User: The target is a bacterial MaoC-like domain-containing protein: MTVLTAPAELRATRQFDQETINRYADLVGDHNPIHVDEEFARSTPFGGTIAHGMLVLSLASNMLEKQFGDRWRASGKLKVRFKAPTKSGATVTAQASLKEGEQPADNKIATYRVECRNEQREVVIVGTAQVTL

The starting design is a 90-residue minibinder: MSEKGLSEEELVALKLWRKIHKIVSKAEREGKEVELWLNPEKGVFNVYIDGELKFSLNLNKPEEYLLFRVVFGSGLDEFMEKVAEALANQ

The two are predicted to dock like this:
């Protein structure tokens, strides 16, 4: 039997360009002009359109699913707060860090601190993830 | 009214996603905590806002399982492209 180990660090990066934001808007039926109308959004405090929070969150869940596969799909738990908007065109890095000193044995829960940060290192999403190995 | 590029399961999944999106978007605006949790013993995928259960998918139903796979899996980009193509052909 192969003993599954949890990596100490996970990382994924994605640019959220306007084309992707528009496609997500179509998917979820949320065409709020702050997401899709460049002219409108330019006049707001954001200075341009922003990605939907749940679209940005998918970077973190996708990262975890790619690492853990069926284990993520069978036991995954993701708990987050949205801390800041993601401007159109921004590159976001999701990072998960296993709690220090934890290297779970077989059939144990791995707990990660999760952060998504923009290019300026501002936190846009923060939380925790759990998966049962 | 969508084009014939989406299955019935995909259309139902899309409607369910829009419900989850509304719940999560409201929580985002209000600064509340969002928890997405799979309970394999009951076969459900749950959405909690500040610890209160707000929505549940029954993973024994094919269309609800499809949505779970897209939200928690790696199929989002492919599904977004499929929906975008279907809408563009109207």
């Amino acid at each position: 039997m192969t003993v599954l180990t949890a990596p100490a660090e996970l990382r994924a990066t994605r640019q959220f360009d306007q084309e992707t934001i528009n496609r997500y808007a179509d998917l979820v039926g949320d065409h709020n002009p702050i997401h899709v109308d460049e002219e409108f959004a330019r006049s707001t405090p954001f200075g341009g359109t922003i990605a939907h929070g749940m679209l940005v969150l998918s970077l973190a869940s996708n990262m975890l699913e790619k690492q853990f596969g069926d284990r993520w799909r069978a036991s995954g738990k993701l708990k987050v707060r949205f801390k800041a908007p993601t401007k159109s065109g921004a590159t976001v890095t999701a990072q998960a860090s296993l709690k220090e000193g934890e290297q779970p044995a077989d059939n144990k829960i791995a707990t990660y601190r999760v952060e998504c940060r923009n290019e300026q290192r501002e936190v846009v999403i923060v939380g925790t993830a759990q998966v049962t190995l | 009214m969508s084009e014939k590029g989406l299955s019935e399961e995909e259309l139902v999944a899309l409607k369910l996603w829009r419900k989850i999106h509304k719940i999560v978007s409201k929580a985002e605006r209000e600064g509340k905590e969002v928890e997405l949790w799979l309970n394999p013993e009951k076969g459900v995928f749950n959405v909690y806002i500040d610890g209160e259960l707000k929505f549940s998918l029954n993973l024994n139903k094919p269309e609800e399982y499809l949505l779970f796979r897209v939200v928690f899996g790696s199929g989002l980009d492919e599904f977004m492209e499929k929906v975008a193509e279907a809408l563009a052909n109207q």

Where do they meet?

Reply: The binder's first strand pairs with the target's backbone from Gly76 to Val80. Its first and third helices cover a patch around target Tyr24, Leu27 and Val28, while its second helix reaches target Met54, Trp72 and Arg73. All structures and changes in binding here are computed, not measured.

User: Binder Glu33, in the loop before the strand, lies against target Lys79 and Arg81. What does E33D do?

Reply: Predicted binding is about the same, so the start remains the incumbent, the best design so far. Asp33 forms salt bridges with both residues, but packing on target Arg81, Arg73 and Arg23 is reduced, which may offset the gain.

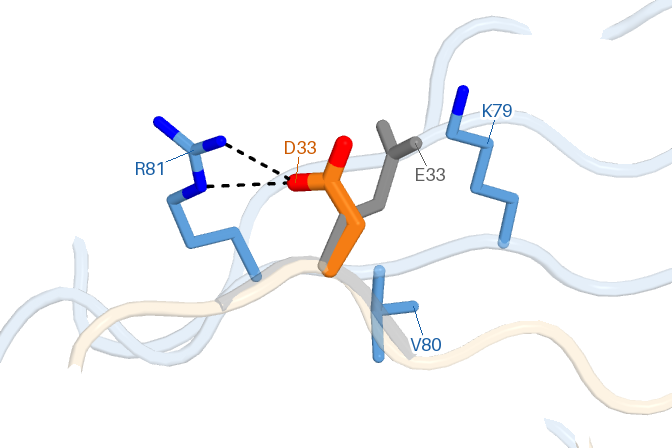
E33D beside target Lys79, Val80 and Arg81, with the old side chain gray, the new one orange and the target's residues blue. Only one of the repeated predictions is pictured each time, with dashes for its possible hydrogen bonds; the description keeps to bonds found in a majority of the models.

User: In the first helix, binder Glu28 rests on target Phe82. How does E28D fare?

Reply: It is an equivalent predicted binder and is not kept. The shorter acid still reaches Phe82, so the extra length seems dispensable. Elsewhere, binder Arg18 leaves target Gly29.

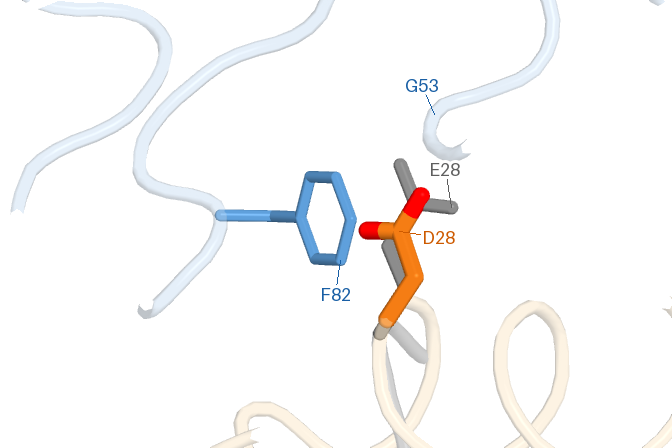
E28D with target Gly53 and Phe82.

User: Binder Pro40, in the loop after the strand, only grazes target Ala74. What about P40K?

Reply: This is a better predicted binder and becomes the incumbent. Lys40 lies against target Trp72, Arg73 and Gly76, and makes a backbone hydrogen bond with Gly76. The pose shifts, sliding the strand so that binder Leu38 pairs with target Leu78 instead of Gly76. Binder Trp17 trades target Tyr24 and Leu27 for Met54, and binder His21 picks up target Tyr24.

Proline has no amide hydrogen to donate and restricts the backbone, so its removal may matter more than the added charge.

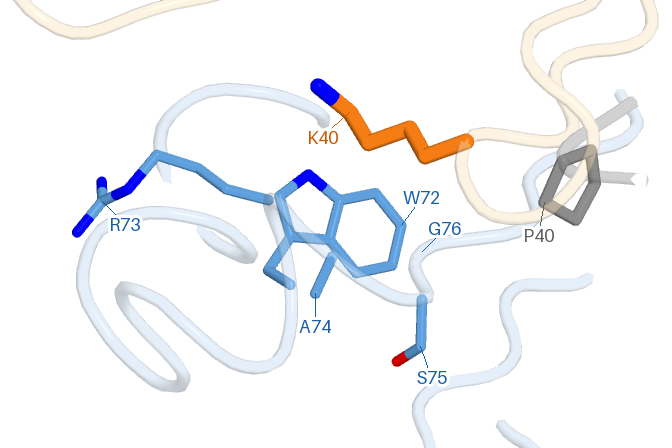
P40K with target Trp72 through Gly76, the old binder laid onto the new pose.

User: On the third helix, binder Leu87 touches target Asp26. What follows from L87S?

Reply: A poorer predicted binder results, and leucine stays. Ser87 has no lasting target contact. Binder Arg18 and His21 gain contacts, but binder Ser25 loses target Asn32 and His35, and binder Arg29 loses target Phe40. A small polar residue may support the helix less well, though the scattered changes leave the cause uncertain.

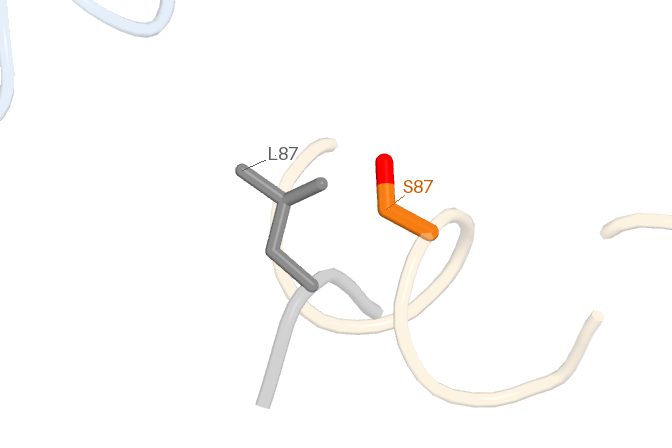
L87S, the old binder laid onto the new pose, with no target residue near enough to draw.

User: Binder Leu36, in the strand, now pairs with target Val80 and packs against it, Met54 and Phe82. Does L36F change anything?

Reply: Predicted binding holds level, and the edit is set aside. Phe36 keeps those contacts and adds target Leu57, while binder Ile20 gains target Met54. There seems to be room for a ring, but little reward.

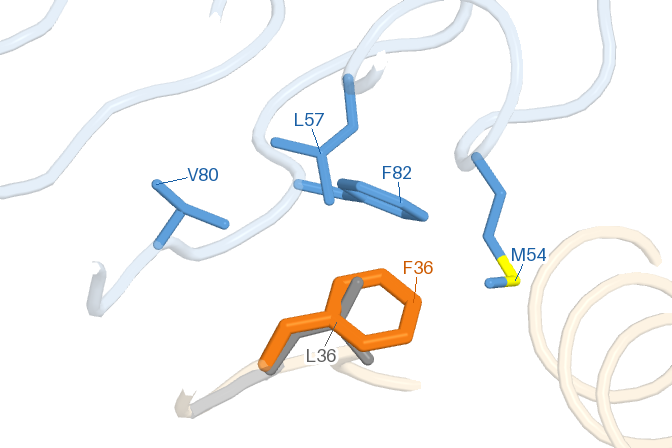
L36F among target Met54, Leu57, Val80 and Phe82.

User: Nearby, binder Val34 pairs with the backbone of target Phe82 and leans on that residue. And V34I?

Reply: It is neither a better nor a poorer predicted binder, so valine stays. Isoleucine, also branched and suited to strands, makes the same contacts. Elsewhere, binder Glu81 gains a salt bridge with target Arg23, while binder Arg69 approaches the like charge of target Arg73.

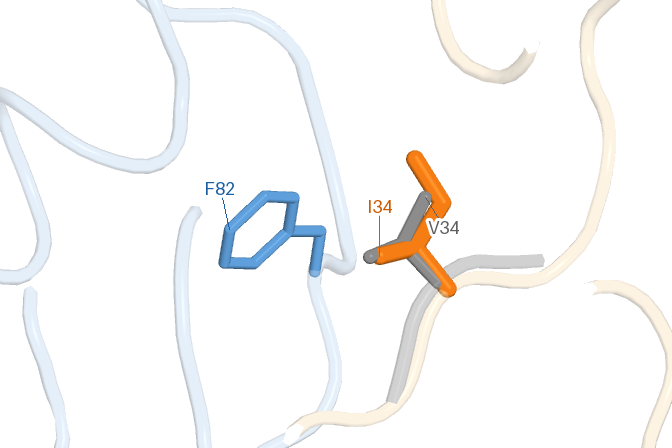
V34I against target Phe82.

User: Binder Leu38, also in the strand, has a backbone hydrogen bond and packing with target Leu78. What happens with L38A?

Reply: The step yields a better predicted binder, making P40K/L38A the incumbent. The pose shifts again, with Ala38 bonding to the backbone of target Gly76, as in the starting register. Binder Trp17 leaves target Met54 and returns to Tyr24 and Leu27. Binder Arg18 regains the backbone of target Asp26, while binder His21 releases target Tyr24.

Perhaps the small side chain lets the strand settle more comfortably into this register, where the backbone supplies the contact.

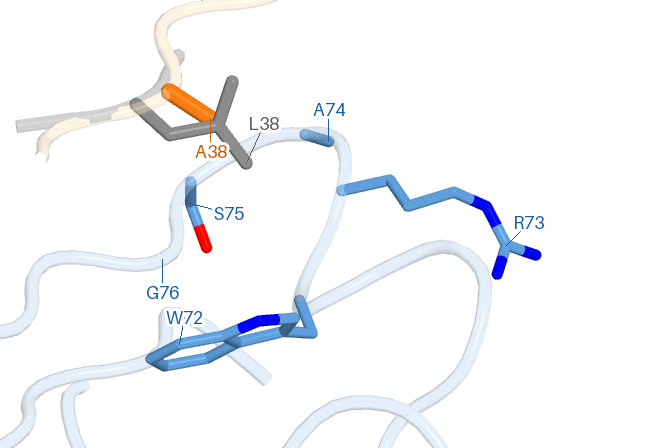
L38A with target Trp72 through Gly76, the old binder laid onto the new pose.

User: In this incumbent, binder Glu33 sits against target Lys79 and Arg81. How does E33D do here?

Reply: It again gives a comparable predicted binder and is not adopted. Asp33 touches Lys79 and forms a salt bridge with Arg81. Such pairs compete with water, which may explain why it adds so little.

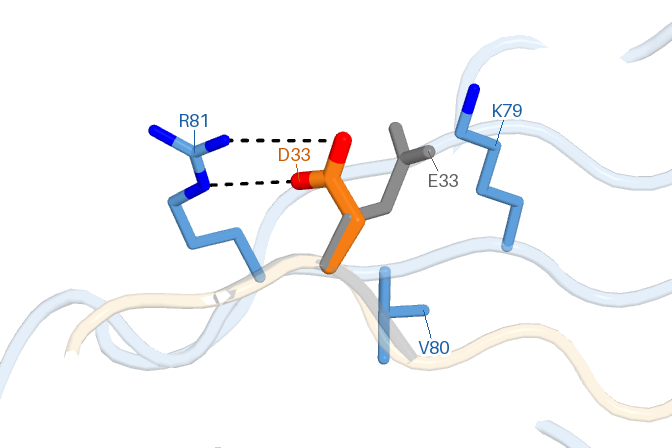
E33D near target Lys79, Val80 and Arg81.

User: Binder Trp17, in the first helix, covers target Tyr24, Leu27 and Val28. What is the effect of W17L?

Reply: Leucine makes it a better predicted binder, and the incumbent is now P40K/L38A/W17L. Leu17 retains target Leu27 and Val28 but gives up Tyr24. Nothing new is touched, so the contacts do not explain the gain. A compact, helix-friendly side chain may simply fit this hydrophobic patch with less strain.

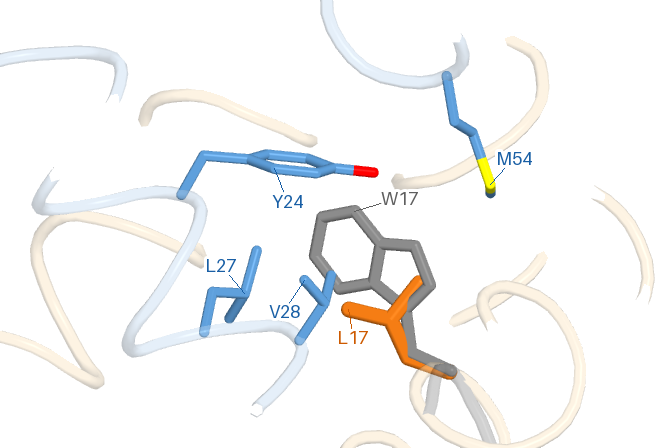
W17L with target Tyr24, Leu27, Val28 and Met54.

User: Binder Asp77, on the third helix, forms a salt bridge with target Arg14. What about D77Y?

Reply: Predicted binding hardly moves, and aspartate stays. Tyr77 lies against target Arg14, Thr20 and Leu55, so packing by the ring plausibly makes up for the lost charge pair.

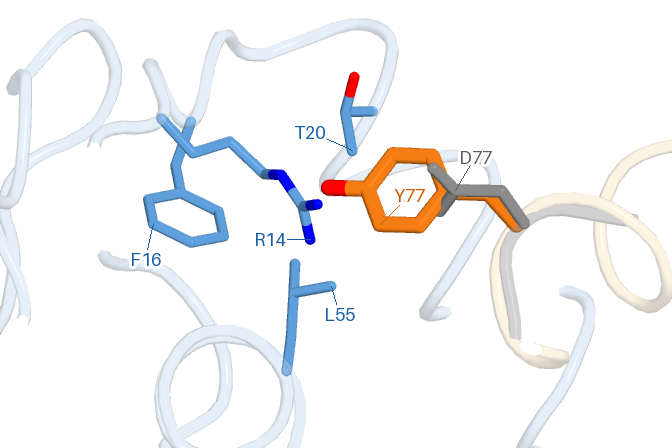
D77Y with target Arg14, Phe16, Thr20 and Leu55.

User: Binder His21, in the first helix, touches target Val28, Asp30 and His52 and hydrogen-bonds to Asp30. How does H21F compare?

Reply: The two are similar predicted binders, so the incumbent stands. Phe21 loses the hydrogen bond but extends its packing to target Tyr24 and Met54. Meanwhile, binder Ile20 loses target Met54, and binder Glu28 loses its bond to the backbone of target Gly53. The gains and losses appear to cancel.

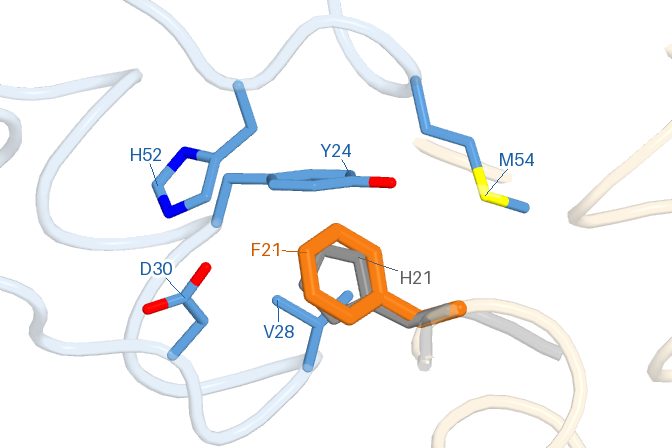
H21F among target Tyr24, Val28, Asp30, His52 and Met54.

User: One helical turn along, binder Ser25 just brushes target Asp30. What does S25Y give?

Reply: It gives a far poorer predicted binder and is dropped. The variant cannot be placed on the target with confidence, so its contacts are unknown. One possibility is that the bulky ring has no room where the helix approaches the target.

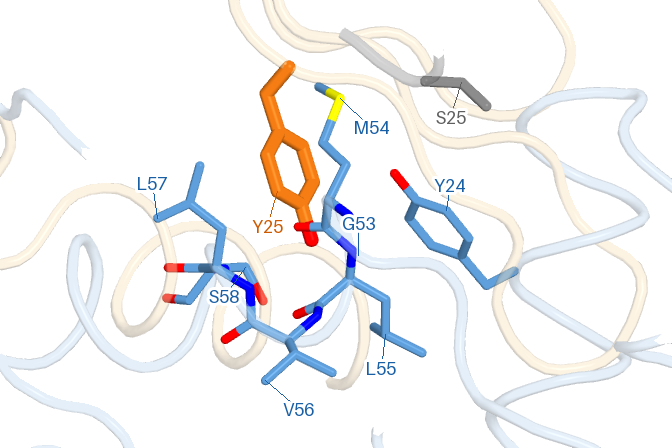
S25Y laid onto the earlier design's pose, with target Tyr24 and Gly53 through Ser58.

User: Back in the strand, binder Trp37 rests on target Lys77. And W37Q?

Reply: There is no appreciable change in predicted binding, and tryptophan stays. Gln37 also lies along Lys77, suggesting that this contact does not need an aromatic ring.

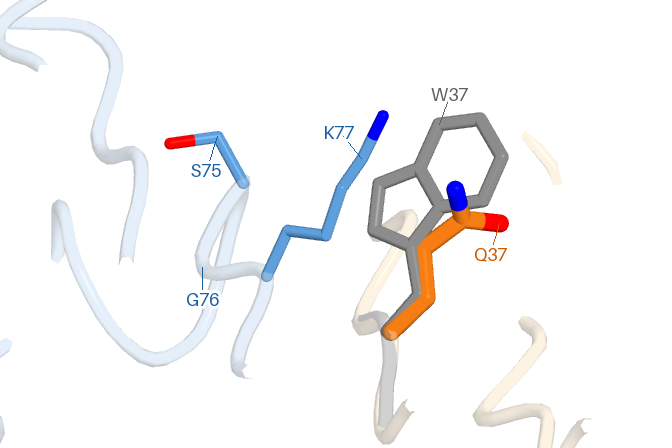
W37Q beside target Ser75, Gly76 and Lys77.

User: In the current pose, binder Leu36 makes only a backbone pairing with target Leu78. What about L36M?

Reply: As a predicted binder it matches the incumbent without replacing it. Met36 preserves the pairing, as expected for a contact made by the main chain. The backbone of binder Val71 also gains a hydrogen bond to target Ser61, with no evident benefit.

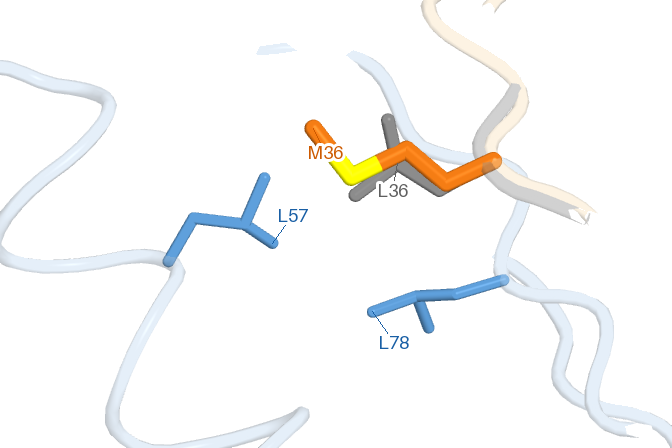
L36M with target Leu57 and Leu78.

User: Binder Glu33 still lies against target Lys79 and Arg81. How does E33Y turn out?

Reply: This step leaves predicted binding much as it is, and glutamate stays. Tyr33 touches both residues and target Val80 too, but the backbone of binder Gly31 loses its hydrogen bond to target Arg81. This loop position apparently has no need of a negative charge.

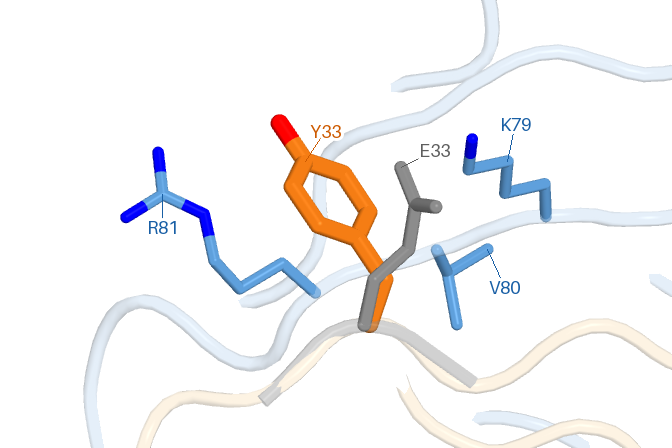
E33Y alongside target Lys79, Val80 and Arg81.

User: Binder Leu87, in the third helix, still meets target Asp26. What does L87V do?

Reply: The variant is an equally good predicted binder, though not carried forward. Val87 has no steady contact with the target, just like serine earlier, so losing Asp26 cannot alone explain the serine result. Hydrophobic character may matter, but the two edits are made on different incumbents with different poses.

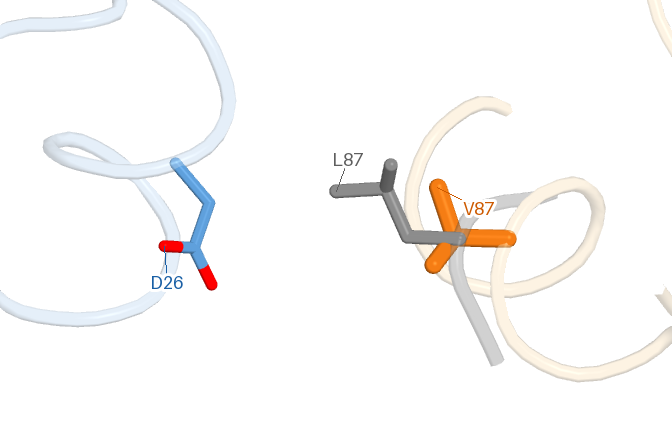
L87V near target Asp26.

User: What if binder Leu36, paired with target Leu78, takes a charge through L36D?

Reply: Predicted binding is essentially unchanged, and leucine remains. Asp36 keeps the backbone hydrogen bond. Together with the phenylalanine and methionine results, this suggests that the pairing matters more here than the side chain.

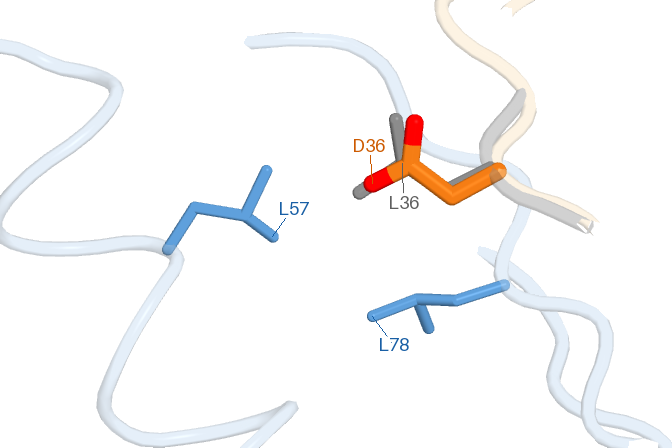
L36D with target Leu57 and Leu78.

User: And D77N, where binder Asp77 has its salt bridge to target Arg14?

Reply: It comes out level as a predicted binder, leaving the incumbent in place. Asn77 hydrogen-bonds to Arg14 instead. As with tyrosine, a neutral contact seems able to stand in for the charge pair.

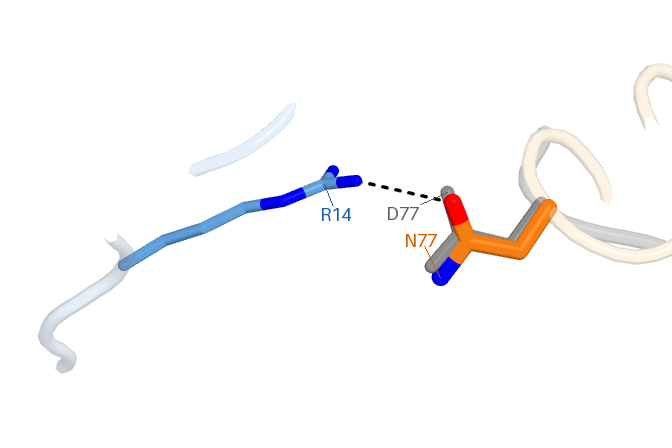
D77N beside target Arg14.

User: Which design is best overall?

Reply: It is P40K/L38A/W17L, a far better predicted binder than the start, with a confidently modelled interface: MSEKGLSEEELVALKLLRKIHKIVSKAEREGKEVELWANKEKGVFNVYIDGELKFSLNLNKPEEYLLFRVVFGSGLDEFMEKVAEALANQ

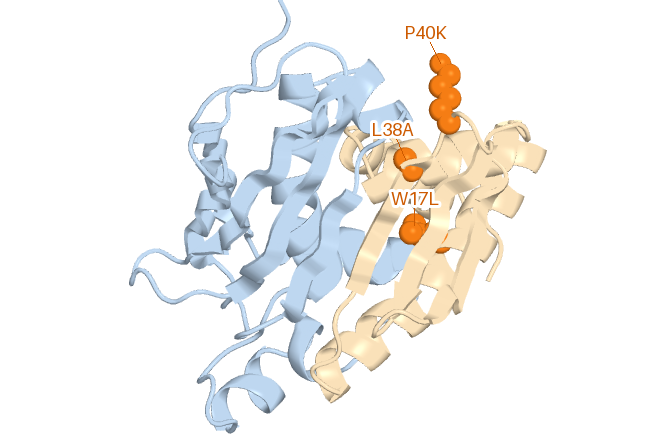
The whole final complex, target pale blue and binder pale orange, with the side chains of P40K/L38A/W17L as orange spheres.

User: What does this target want from a binder?

Reply: The predictions favor an extended backbone pairing, with binder Val34, Leu36, Ala38 and Lys40 opposite target Val80, Leu78, Gly76 and Ala74. Lysine is preferred to proline at binder position 40 and, with that in place, a small side chain at 38. Positions 33, 36 and 37 accept quite different chemistry.

They also favor hydrophobic cover for target Leu27, supplied by binder Leu14, Leu17, Phe79, Met80 and Val83, with leucine preferred to tryptophan at 17. Binder Ile20, Val24 and Val71 cover target Met54, and binder Arg18 bonds to the backbone of target Asp26 and Leu27, although no edit tests these residues. Binder position 21 takes histidine or phenylalanine, and 77 can meet target Arg14 with or without a charge.

The predictions argue most strongly against a bulky tyrosine at binder position 25, and also against serine at 87, at least in the shifted pose. Extra salt bridges or larger rings alone bring no predicted gain at the positions tried.